Designing a minibinder against L-xylulose reductase

A single tryptophan stands out among the residues of this site on eukaryotic L-xylulose reductase, where nonpolar side chains mix with polar and charged ones. The binder is a three-helix protein of 73 residues. All structures and outcomes described here come from computation and have not been checked by experiment.

Target sequence: MVTGAGKGIGRQISLDLAKNGAFVVAISRSTEDLKSLQEQIQQMGKTCKMIQADLGNVEECKRAATEAAQLDIDLLVNNAGISKMGLLVDLTVEDWDAVLNVNLRAVFIISQIISKGMIKRRKGAIVNISSQASSVGLEKHSSYCASKGALDQLTRVMSLELGKHNIRVNAVNPTVVLTDMGKTAWSDPKRSGPMLAQIPLGRFAEPSDVSEAVLFLLSPKASMINGITLPIDGGFLASKL

Starting binder sequence: GLTQSEILDIFEKANEANPNPIDPDSPDFQDAYLFMVLFYLKNPDLTREELREQIEDFLEIVGAALAAEAASR

Here is the predicted structure of the unmutated complex.
Amino acid sequence: MVTGAGKGIGRQISLDLAKNGAFVVAISRSTEDLKSLQEQIQQMGKTCKMIQADLGNVEECKRAATEAAQLDIDLLVNNAGISKMGLLVDLTVEDWDAVLNVNLRAVFIISQIISKGMIKRRKGAIVNISSQASSVGLEKHSSYCASKGALDQLTRVMSLELGKHNIRVNAVNPTVVLTDMGKTAWSDPKRSGPMLAQIPLGRFAEPSDVSEAVLFLLSPKASMINGITLPIDGGFLASKL
Amino acid sequence: GLTQSEILDIFEKANEANPNPIDPDSPDFQDAYLFMVLFYLKNPDLTREELREQIEDFLEIVGAALAAEAASR
């Protein structure tokens, strides 16, 4: 099961899970993005299930997770996220709640429902898509930073409680992720050189860099990896601070 | 040196002027902004003009990549 599966990182994870023989249950607000993703998975000769849901709504979270749970979900990727900008003194409670509802509360509701089946089967792995904003404050991003900091702590608690049931829970903290189309634009050393000099691997991350790390954490090959937050940044933060 | 408020002002203005602006409510905006904040912290001797040029170049790259990904869906 993958949330925020319609575009970006969540879409790439869904595609790569399907390529590796998983039956994908994809959740998005966008019917058009889900239809496009389904068509692309079908072109691989694979089958999948699409669930439209607004994860800002409690009843839609419960419905989507209950529907997915009928398929014995072994792998969960919590990727859906939004932001609302505002200074602390100006940000509305409605915008604060909107961010926390998607980035944190939806993860709790979905993981609570899905993990019950995983517990019964003693089988599962969960990856939460966090951010470097979980440990670095950004002005005008109080709700986003708070949601990602809390997601890292929720990941640790889930790993402790679900570990006794043979379920692993980890988070990833990706840097800026660019597609192959971006490679042509940043190949000019005068434009990209100063930025790439700060990344030891000398390039921006691609959707596949994140997806491969997520698939590894979901796989039996990561059997002793539980409760971590994994940076996927080419070493960008290794020499910072 | 520049404050986060000054960096964000440059970043928002550069994004609004970009042919392919990033949605401010998307995680992609936060990821890009965080990258430029951390880039500045690693290069604190950059002038406002030098940082603005780096932000403009970066957002052109990121905005074009996101627009191309959306078109491929």
């Amino acid at each position: 099961m993958v949330t925020g599966a319609g575009k970006g990182i969540g879409r790439q994870i869904s595609l790569d899970l399907a390529k590796n023989g998983a039956f994908v249950v994809a959740i998005s607000r966008s019917t058009e993005d889900l239809k496009s993703l389904q068509e692309q998975i079908q072109q691989m000769g694979k089958t999948c299930k699409m669930i439209q849901a607004d994860l800002g709504n409690v009843e839609e979270c419960k419905r989507a997770a209950t529907e997915a749970a009928q398929l014995d979900i072994d792998l969960l990727v919590n990727n859906a996220g939004i932001s609302k900008m505002g200074l602390l003194v100006d940000l509305t409670v409605e915008d604060w709640d909107a961010v926390l509802n998607v980035n944190l509360r939806a993860v709790f509701i979905i993981s609570q429902i899905i993990s019950k089946g995983m517990i019964k089967r003693r089988k599962g792995a969960i990856v939460n898509i966090s951010s470097q904003a979980s440990s670095v404050g950004l002005e005008k991003h109080s709700s986003y930073c708070a949601s990602k900091g809390a997601l890292d702590q929720l990941t640790r608690v889930m790993s402790l409680e679900l570990g006794k049931h043979n379920i692993r829970v980890n988070a990833v903290n990706p840097t800026v992720v660019l597609t192959d189309m971006g490679k042509t634009a940043w190949s000019d050393p005068k434009r990209s050189g100063p930025m790439l000099a700060q990344i030891p691997l000398g390039r921006f991350a691609e959707p596949s860099d994140v997806s491969e790390a997520v698939l590894f954490l979901l796989s039996p090959k990561a059997s002793m990896i539980n409760g971590i937050t994994l940076p996927i940044d080419g070493g960008f933060l290794a020499s910072k601070l | 040196g520049l404050t986060q408020s000054e960096i964000l002002d440059i970043f928002e203005k550069a994004n609004e002027a970009n042919p392919n602006p990033i949605d401010p409510d998307s995680p992609d905006f936060q990821d890009a902004y965080l990258f430029m904040v951390l880039f500045y912290l690693k290069n604190p001797d950059l002038t406002r003009e030098e940082l603005r040029e780096q932000i403009e170049d970066f957002l052109e790259i990121v905005g074009a990549a996101l627009a191309a990904e959306a078109a491929s869906r």

Each design adds edits to the baseline, the best binder so far, which is initially the starting sequence. Edits always name binder residues, and the partners they contact belong to the target.

Design 1. Here the binder carries Leu8Phe/Leu34Ala/Val37Tyr and is predicted to underperform the baseline. In helix 2, Leu34 lies against the target's Gln132, Ala133, Val136 and Leu138; alanine loses Ala133 and Val136, though Tyr37 now reaches Val136. In helix 1, Phe8 adds Met85 and His141, while the binder's Glu12 loses its salt bridge to Lys140. The new aromatic contacts apparently do not repay these losses.

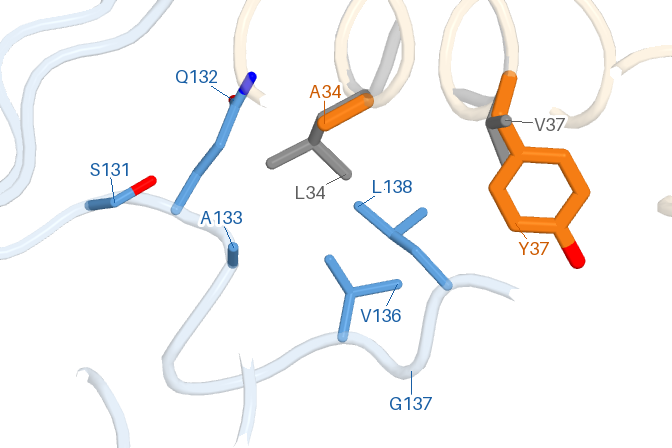
Leu34Ala/Val37Tyr near the target's Gln132, Ala133, Val136 and Leu138, with old side chains gray, new ones orange and target residues blue. In every panel, a dashed line is a polar contact in that particular model; the discussion ignores those that don't recur across predictions.

Design 2. With Asp25Pro/Leu34Val/Ile61Arg, computed affinity declines sharply. Pro25, in a binder loop, keeps the backbone hydrogen bond to the target's Ser83 but has no charge to pair with Lys84. Val34 loses the same partners as alanine did. In helix 3, Arg61 still lies on Ala185 and Trp186 but brings positive charge close to Arg191. Any of the three could contribute.

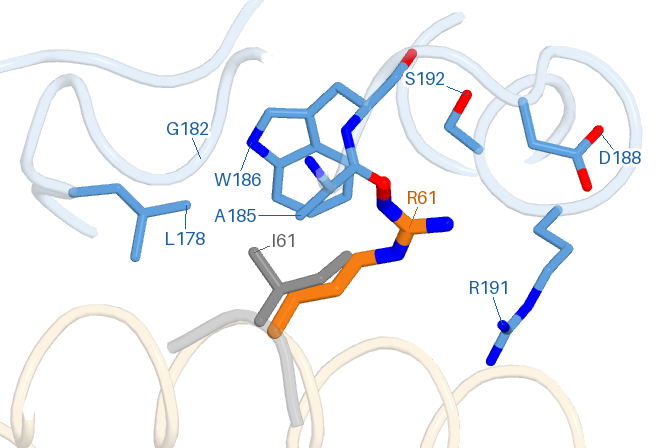
Ile61Arg beside the target's Ala185, Trp186 and Arg191.

Design 3. Once Ser5Ala/Pro27Glu/Phe35Lys is in the sequence, affinity is expected to be far lower. The model cannot place this binder reliably, so only the old contacts guide us. Ser5 hydrogen-bonds to the target's Glu139, Pro27 rests on Gly81 and Ile82, and Phe35 sits among Val176, Met195, Ile199, Phe204 and Phe236. Burying lysine's charge in that oily pocket is a plausible cause.

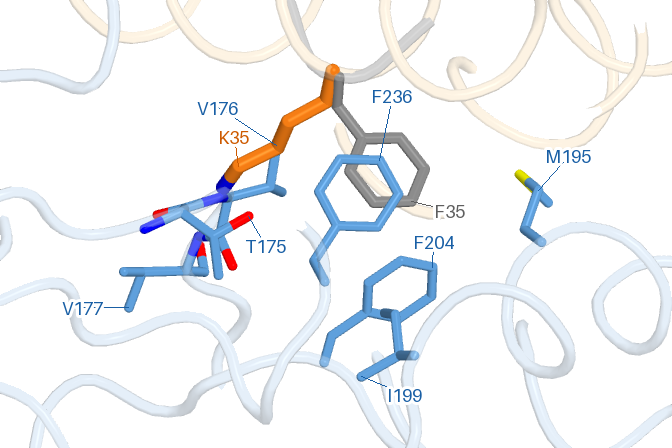
Phe35Lys, laid onto the earlier design's pose, among the target's Val176, Met195, Ile199, Phe204 and Phe236.

Design 4. The binder is modified by Gln54Tyr/Glu69Leu, and its predicted affinity falls steeply. Both positions are in helix 3. Tyr54 keeps the target's Pro194 and adds Met195, while Leu69 lies on Thr179 as glutamate did. The contacts do not explain the drop, though both edits make polar positions more hydrophobic.

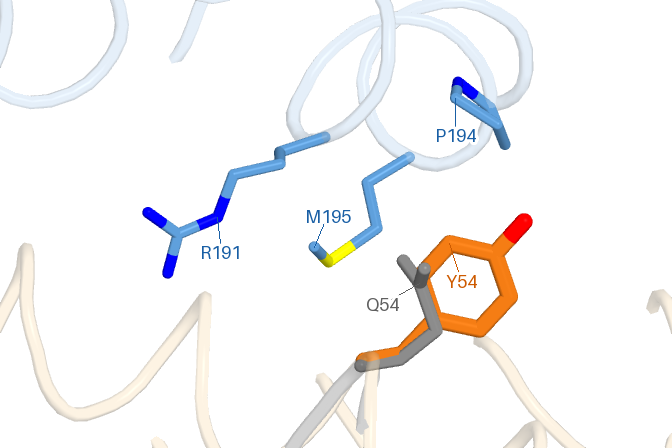
Gln54Tyr near the target's Arg191, Pro194 and Met195.

Design 5. This binder, carrying Phe39Asp/Arg73Gln, trails the baseline badly in predicted binding. The Phe39 ring in helix 2 covers the target's Pro194, Met195 and Gln198, which the short, charged aspartate only grazes. At the binder's C-terminus, Gln73 gives up the salt bridge to the target's Asp33 and most contact with Lys7 and Arg11. Two separate patches loosen at once.

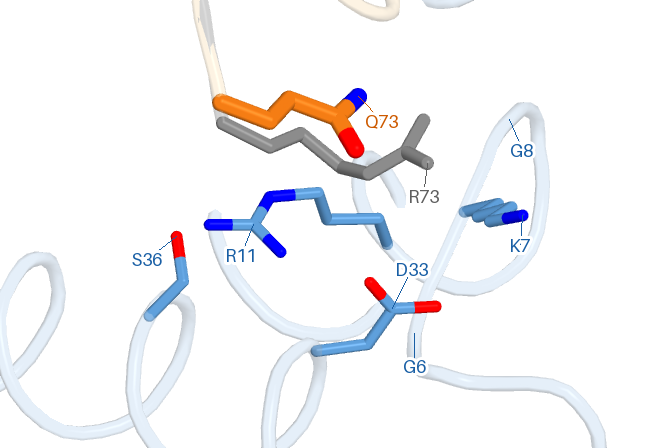
Arg73Gln near the target's Lys7, Arg11 and Asp33.

Design 6. In silico, the affinity of Met36Val/Glu69Ser declines relative to the baseline. Binder position 36 only brushes the target's Met195 before and after, and Ser69 keeps Thr179, so the contacts offer little explanation. Valine and serine both favor helices less than the residues they replace, which may matter.

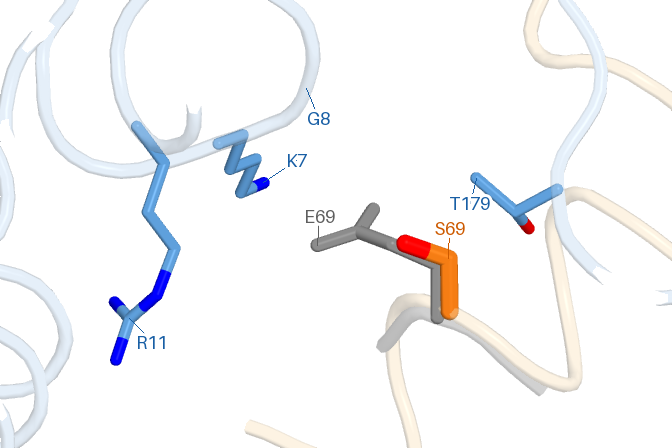
Glu69Ser near the target's Lys7, Gly8, Arg11 and Thr179.

Design 7. With Leu8Gln/Phe35Ser in place, expected affinity is much lower. No dependable bound structure emerges. Leu8 normally leans on the target's Lys140, and serine is too small and polar to fill the Phe35 pocket. Both replacements of Phe35 coincide with an uncertain pose, suggesting that the ring is an anchor, although neither is tested alone.

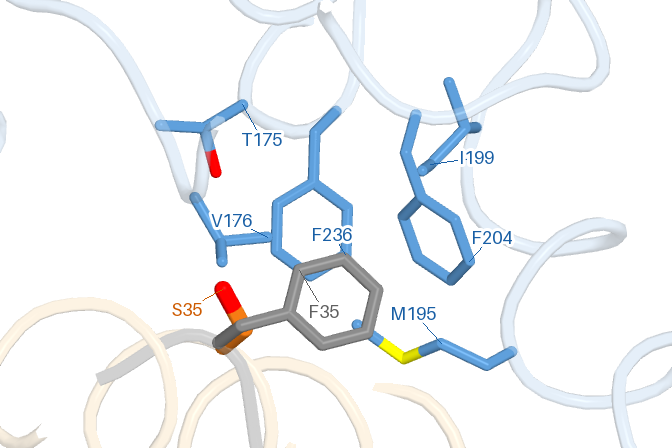
Phe35Ser among the target's Val176, Met195, Ile199, Phe204 and Phe236.

Design 8. Ala65Val/Ala68Arg alters helix 3, and modelled affinity falls. Ala65 just skims the target's Leu178, Thr179 and Gly182; valine presses against Thr179 and Met181. Arg68 keeps alanine's contact with Met181. No lost contact accounts for the result, but this stretch may sit closer to the target with small side chains.

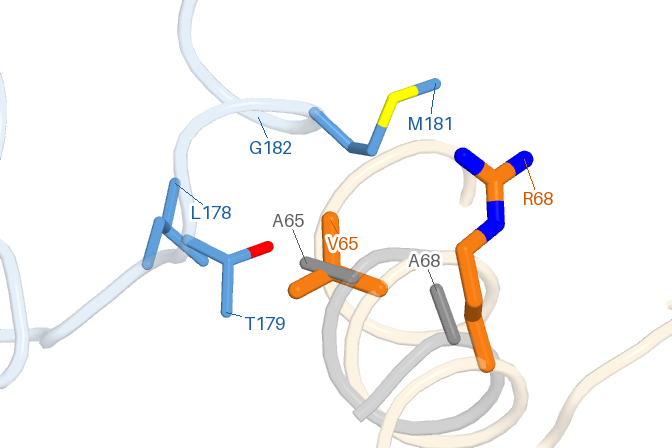
Ala65Val/Ala68Arg beside the target's Leu178, Thr179, Met181 and Gly182.

Design 9. Carrying Tyr33Leu/Asp57Ala/Phe58Leu, the binder is predicted to outperform the baseline. Leu33 in helix 2 keeps the target's Leu138 and releases His141. In helix 3, Ala57 still touches Arg191 without the salt bridge, and Leu58 keeps Met195 and Phe204 but releases Val176. Meanwhile the binder's Asp25 gains packing with Ser83, and Ile61 with Leu178. Smaller side chains may let the helices settle better, though no single edit can be credited. All three enter the baseline.

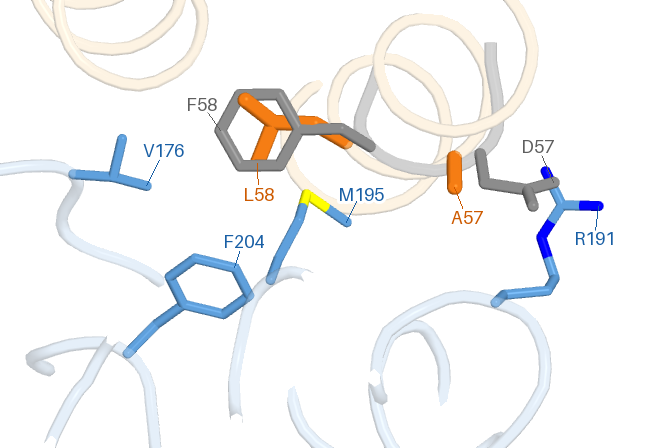
Phe58Leu/Asp57Ala near the target's Val176, Arg191, Met195 and Phe204.

Design 10. The computed affinity of Gln4Leu/Asp25Tyr/Gln54Trp drops far below the new baseline. Its placement on the target is uncertain. Leucine lacks the amide with which Gln4, in helix 1, can bond to the backbone of the target's Gly137 and Glu139. Tyr25 cannot form the Lys84 salt bridge, and Trp54 adds bulk where glutamine meets Pro194.

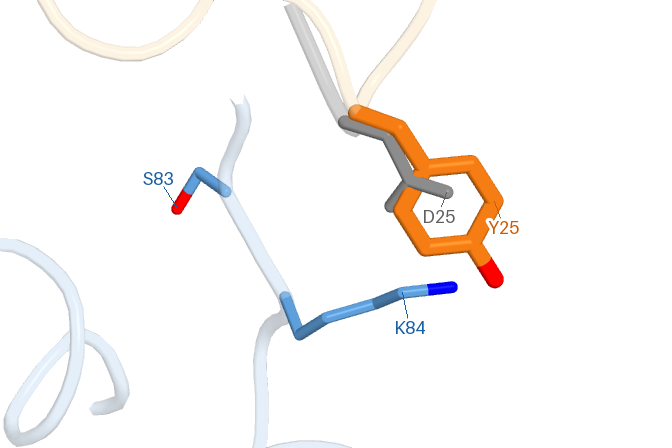
Asp25Tyr beside the target's Ser83 and Lys84.

Design 11. Once Asp25Asn/Glu69Gly is introduced, predicted affinity is far lower. Asparagine resembles aspartate in shape and keeps the target's Ser83, yet loses Lys84, which points to a role for charge. However, Gly69 also abandons Thr179 and a hydrogen bond that glutamate makes in this baseline to the backbone of the target's Gly8. Glycine may fray the helix too.

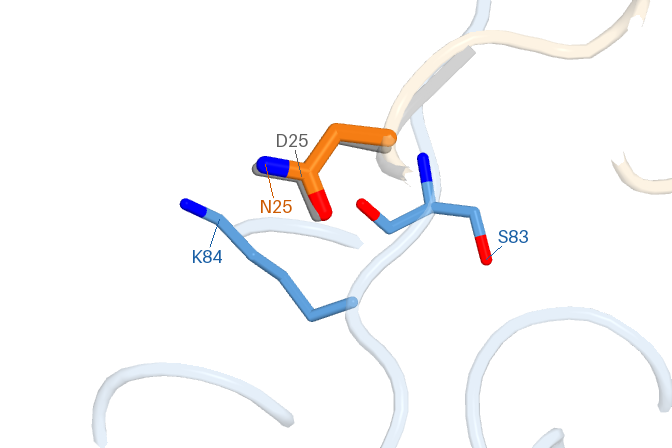
Asp25Asn beside the target's Ser83 and Lys84.

Design 12. The binder takes on Asp31Leu/Glu60Ile/Ala65Pro, and its expected affinity plunges. Leu31 in helix 2, like aspartate, makes only glancing contact. Ile60 trades a salt bridge with the target's Arg191 for packing on Trp186. Pro65 has no stable partner and probably distorts helix 3, consistent with the binder's Leu58 losing Phe204 and Val62 losing Leu178.

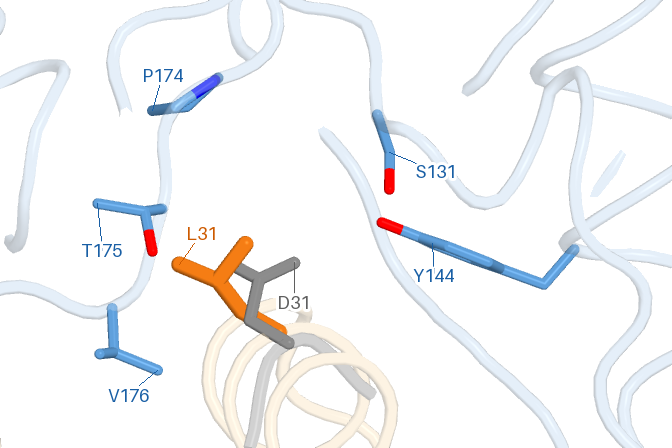
Asp31Leu near the target's Ser131, Tyr144, Thr175 and Val176.

Design 13. Here the binder carries Ala32Arg/Ala65Tyr and falls well short of the baseline in predicted binding. Arg32 in helix 2 gains a hydrogen bond to the backbone of the target's Val177, and Tyr65 rests on Thr179. Elsewhere, the binder's Val37 loses Leu138 and Leu58 loses Phe204. Two large residues replacing alanines may shift the whole binder.

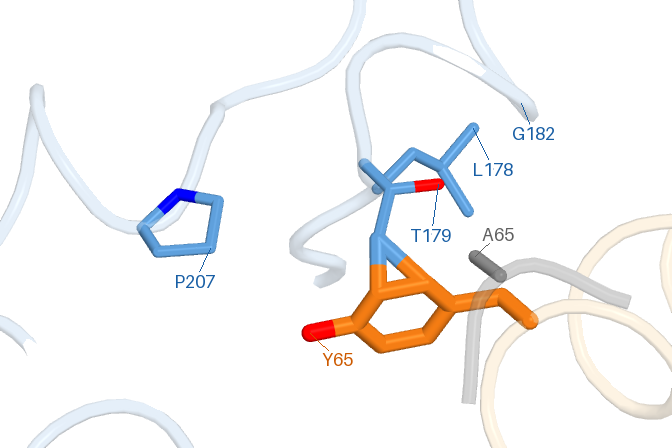
Ala65Tyr near the target's Leu178, Thr179 and Gly182.

Design 14. In silico, Asp31Lys/Leu34Phe/Glu69Ser lowers affinity greatly. Lys31 lies against the target's Thr175 and Val176 with no salt bridge to offset its charge. Phe34 exchanges Gln132 for Cys145, and Ser69 loses the bond to the target's Gly8. Both smaller and larger replacements of Leu34 now appear in losing designs, hinting that leucine's shape suits this spot.

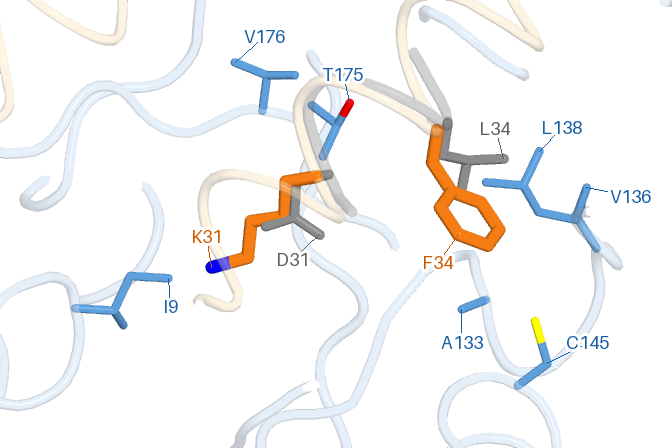
Leu34Phe/Asp31Lys near the target's Ala133, Val136, Leu138, Cys145, Thr175 and Val176.

Design 15. With Asp25Glu/Gln54Asn in the sequence, affinity is expected to be about unchanged. Glu25 preserves aspartate's contacts with the target's Ser83 and Lys84, salt bridge included, while Asn54 shifts from Pro194 to Met195. These positions seem to tolerate a change in length when the chemistry is conserved. The baseline stays as it is.

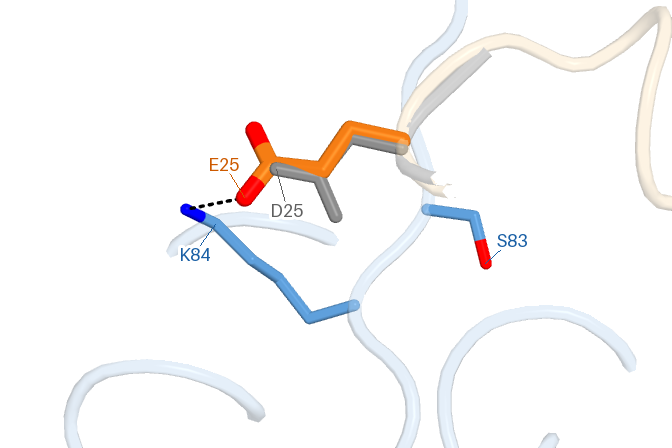
Asp25Glu beside the target's Ser83 and Lys84.

Design 16. The binder is modified by Glu16Lys/Gln30Ala, and its predicted affinity rises. Position 16 in helix 1 has no lasting target contact either way. Ala30 in helix 2 gives up hydrogen bonds to the target's Ser83 and His141 but still touches His141 and Tyr144. The binder's Asp31 now hydrogen-bonds to Ser131 and Tyr144, and Asp25 to the Met85 backbone. Alanine may make room for these bonds, though Lys16 could help indirectly. Both edits join the baseline.

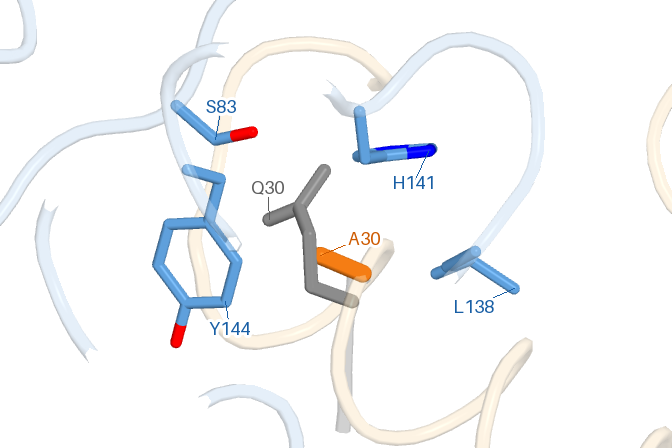
Gln30Ala near the target's Ser83, His141 and Tyr144.

Design 17. Bearing Leu41Val/Ala65Thr/Arg73Glu, the binder is predicted to underperform this baseline. Val41 keeps the target's Leu241. Thr65 packs against Leu178 and Thr179 in place of alanine's backbone hydrogen bond to Thr179, and the binder's Glu69 loses its bond to Gly8. Glu73 pairs with the target's Lys7 but faces the like charge of Asp33, probably a poor trade.

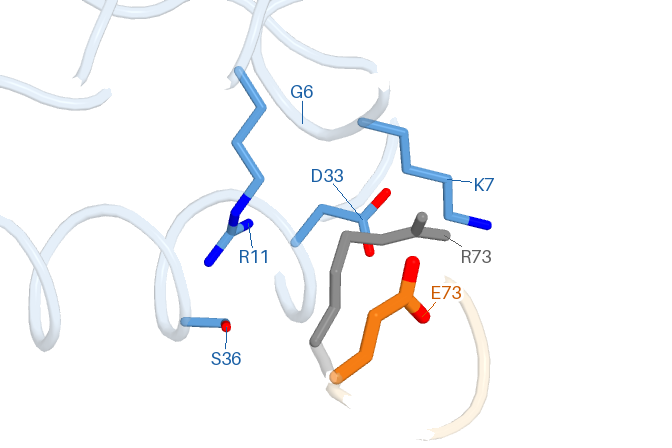
Arg73Glu near the target's Lys7, Arg11, Asp33 and Ser36.

Design 18. The modelled affinity of Leu33Tyr/Phe39Ala/Leu58Lys declines steeply. Restored Tyr33 regains the target's His141 as the binder's Ala30 loses it. Ala39 touches Phe236 but uncovers Pro194, Met195 and Gln198, and the binder's Asn43 also loses Gln198. Lys58 puts a charge against nonpolar Val176, Met195 and Phe204. The last two edits look the most costly.

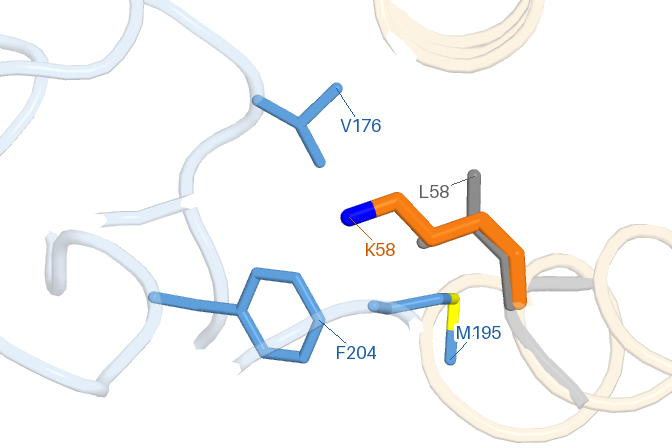
Leu58Lys near the target's Val176, Met195 and Phe204.

The best binder overall is design 16, which differs from the start by Glu16Lys/Gln30Ala/Tyr33Leu/Asp57Ala/Phe58Leu. It is predicted to bind far better than the starting design, and its modelled interface is confident.

Final binder sequence: GLTQSEILDIFEKANKANPNPIDPDSPDFADALLFMVLFYLKNPDLTREELREQIEALLEIVGAALAAEAASR

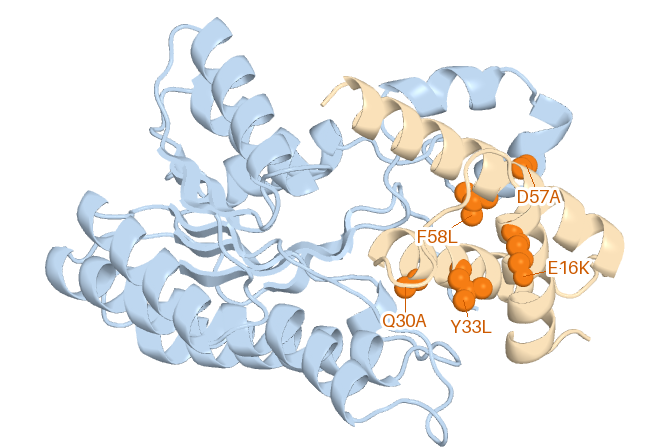
The whole final complex, with the target pale blue, the binder pale orange and side chains that differ from the start as orange spheres.

For this target, the predictions favor a hydrophobic center on helix 2: Phe35 in the pocket lined by the target's Val176, Met195, Ile199, Phe204 and Phe236, Phe39 over Pro194 and Met195, and Leu34 against Ala133 and Val136. Leu58 and Ile61 extend that surface along helix 3.

Around the center, they favor matched polar partners: an acid at binder position 25 for the target's Lys84, Asp31 for Ser131 and Tyr144, Glu60 for Arg191, Glu69 for the Gly8 backbone and Arg73 for Asp33. Alanine appears to suit binder positions 30, 57 and 65, and leucine position 33.

Because edits always come in groups, these preferences remain inferences. The predictions argue against charge in the hydrophobic center, loss of the acid at position 25, aromatic bulk at 54, and anything larger than alanine at 65.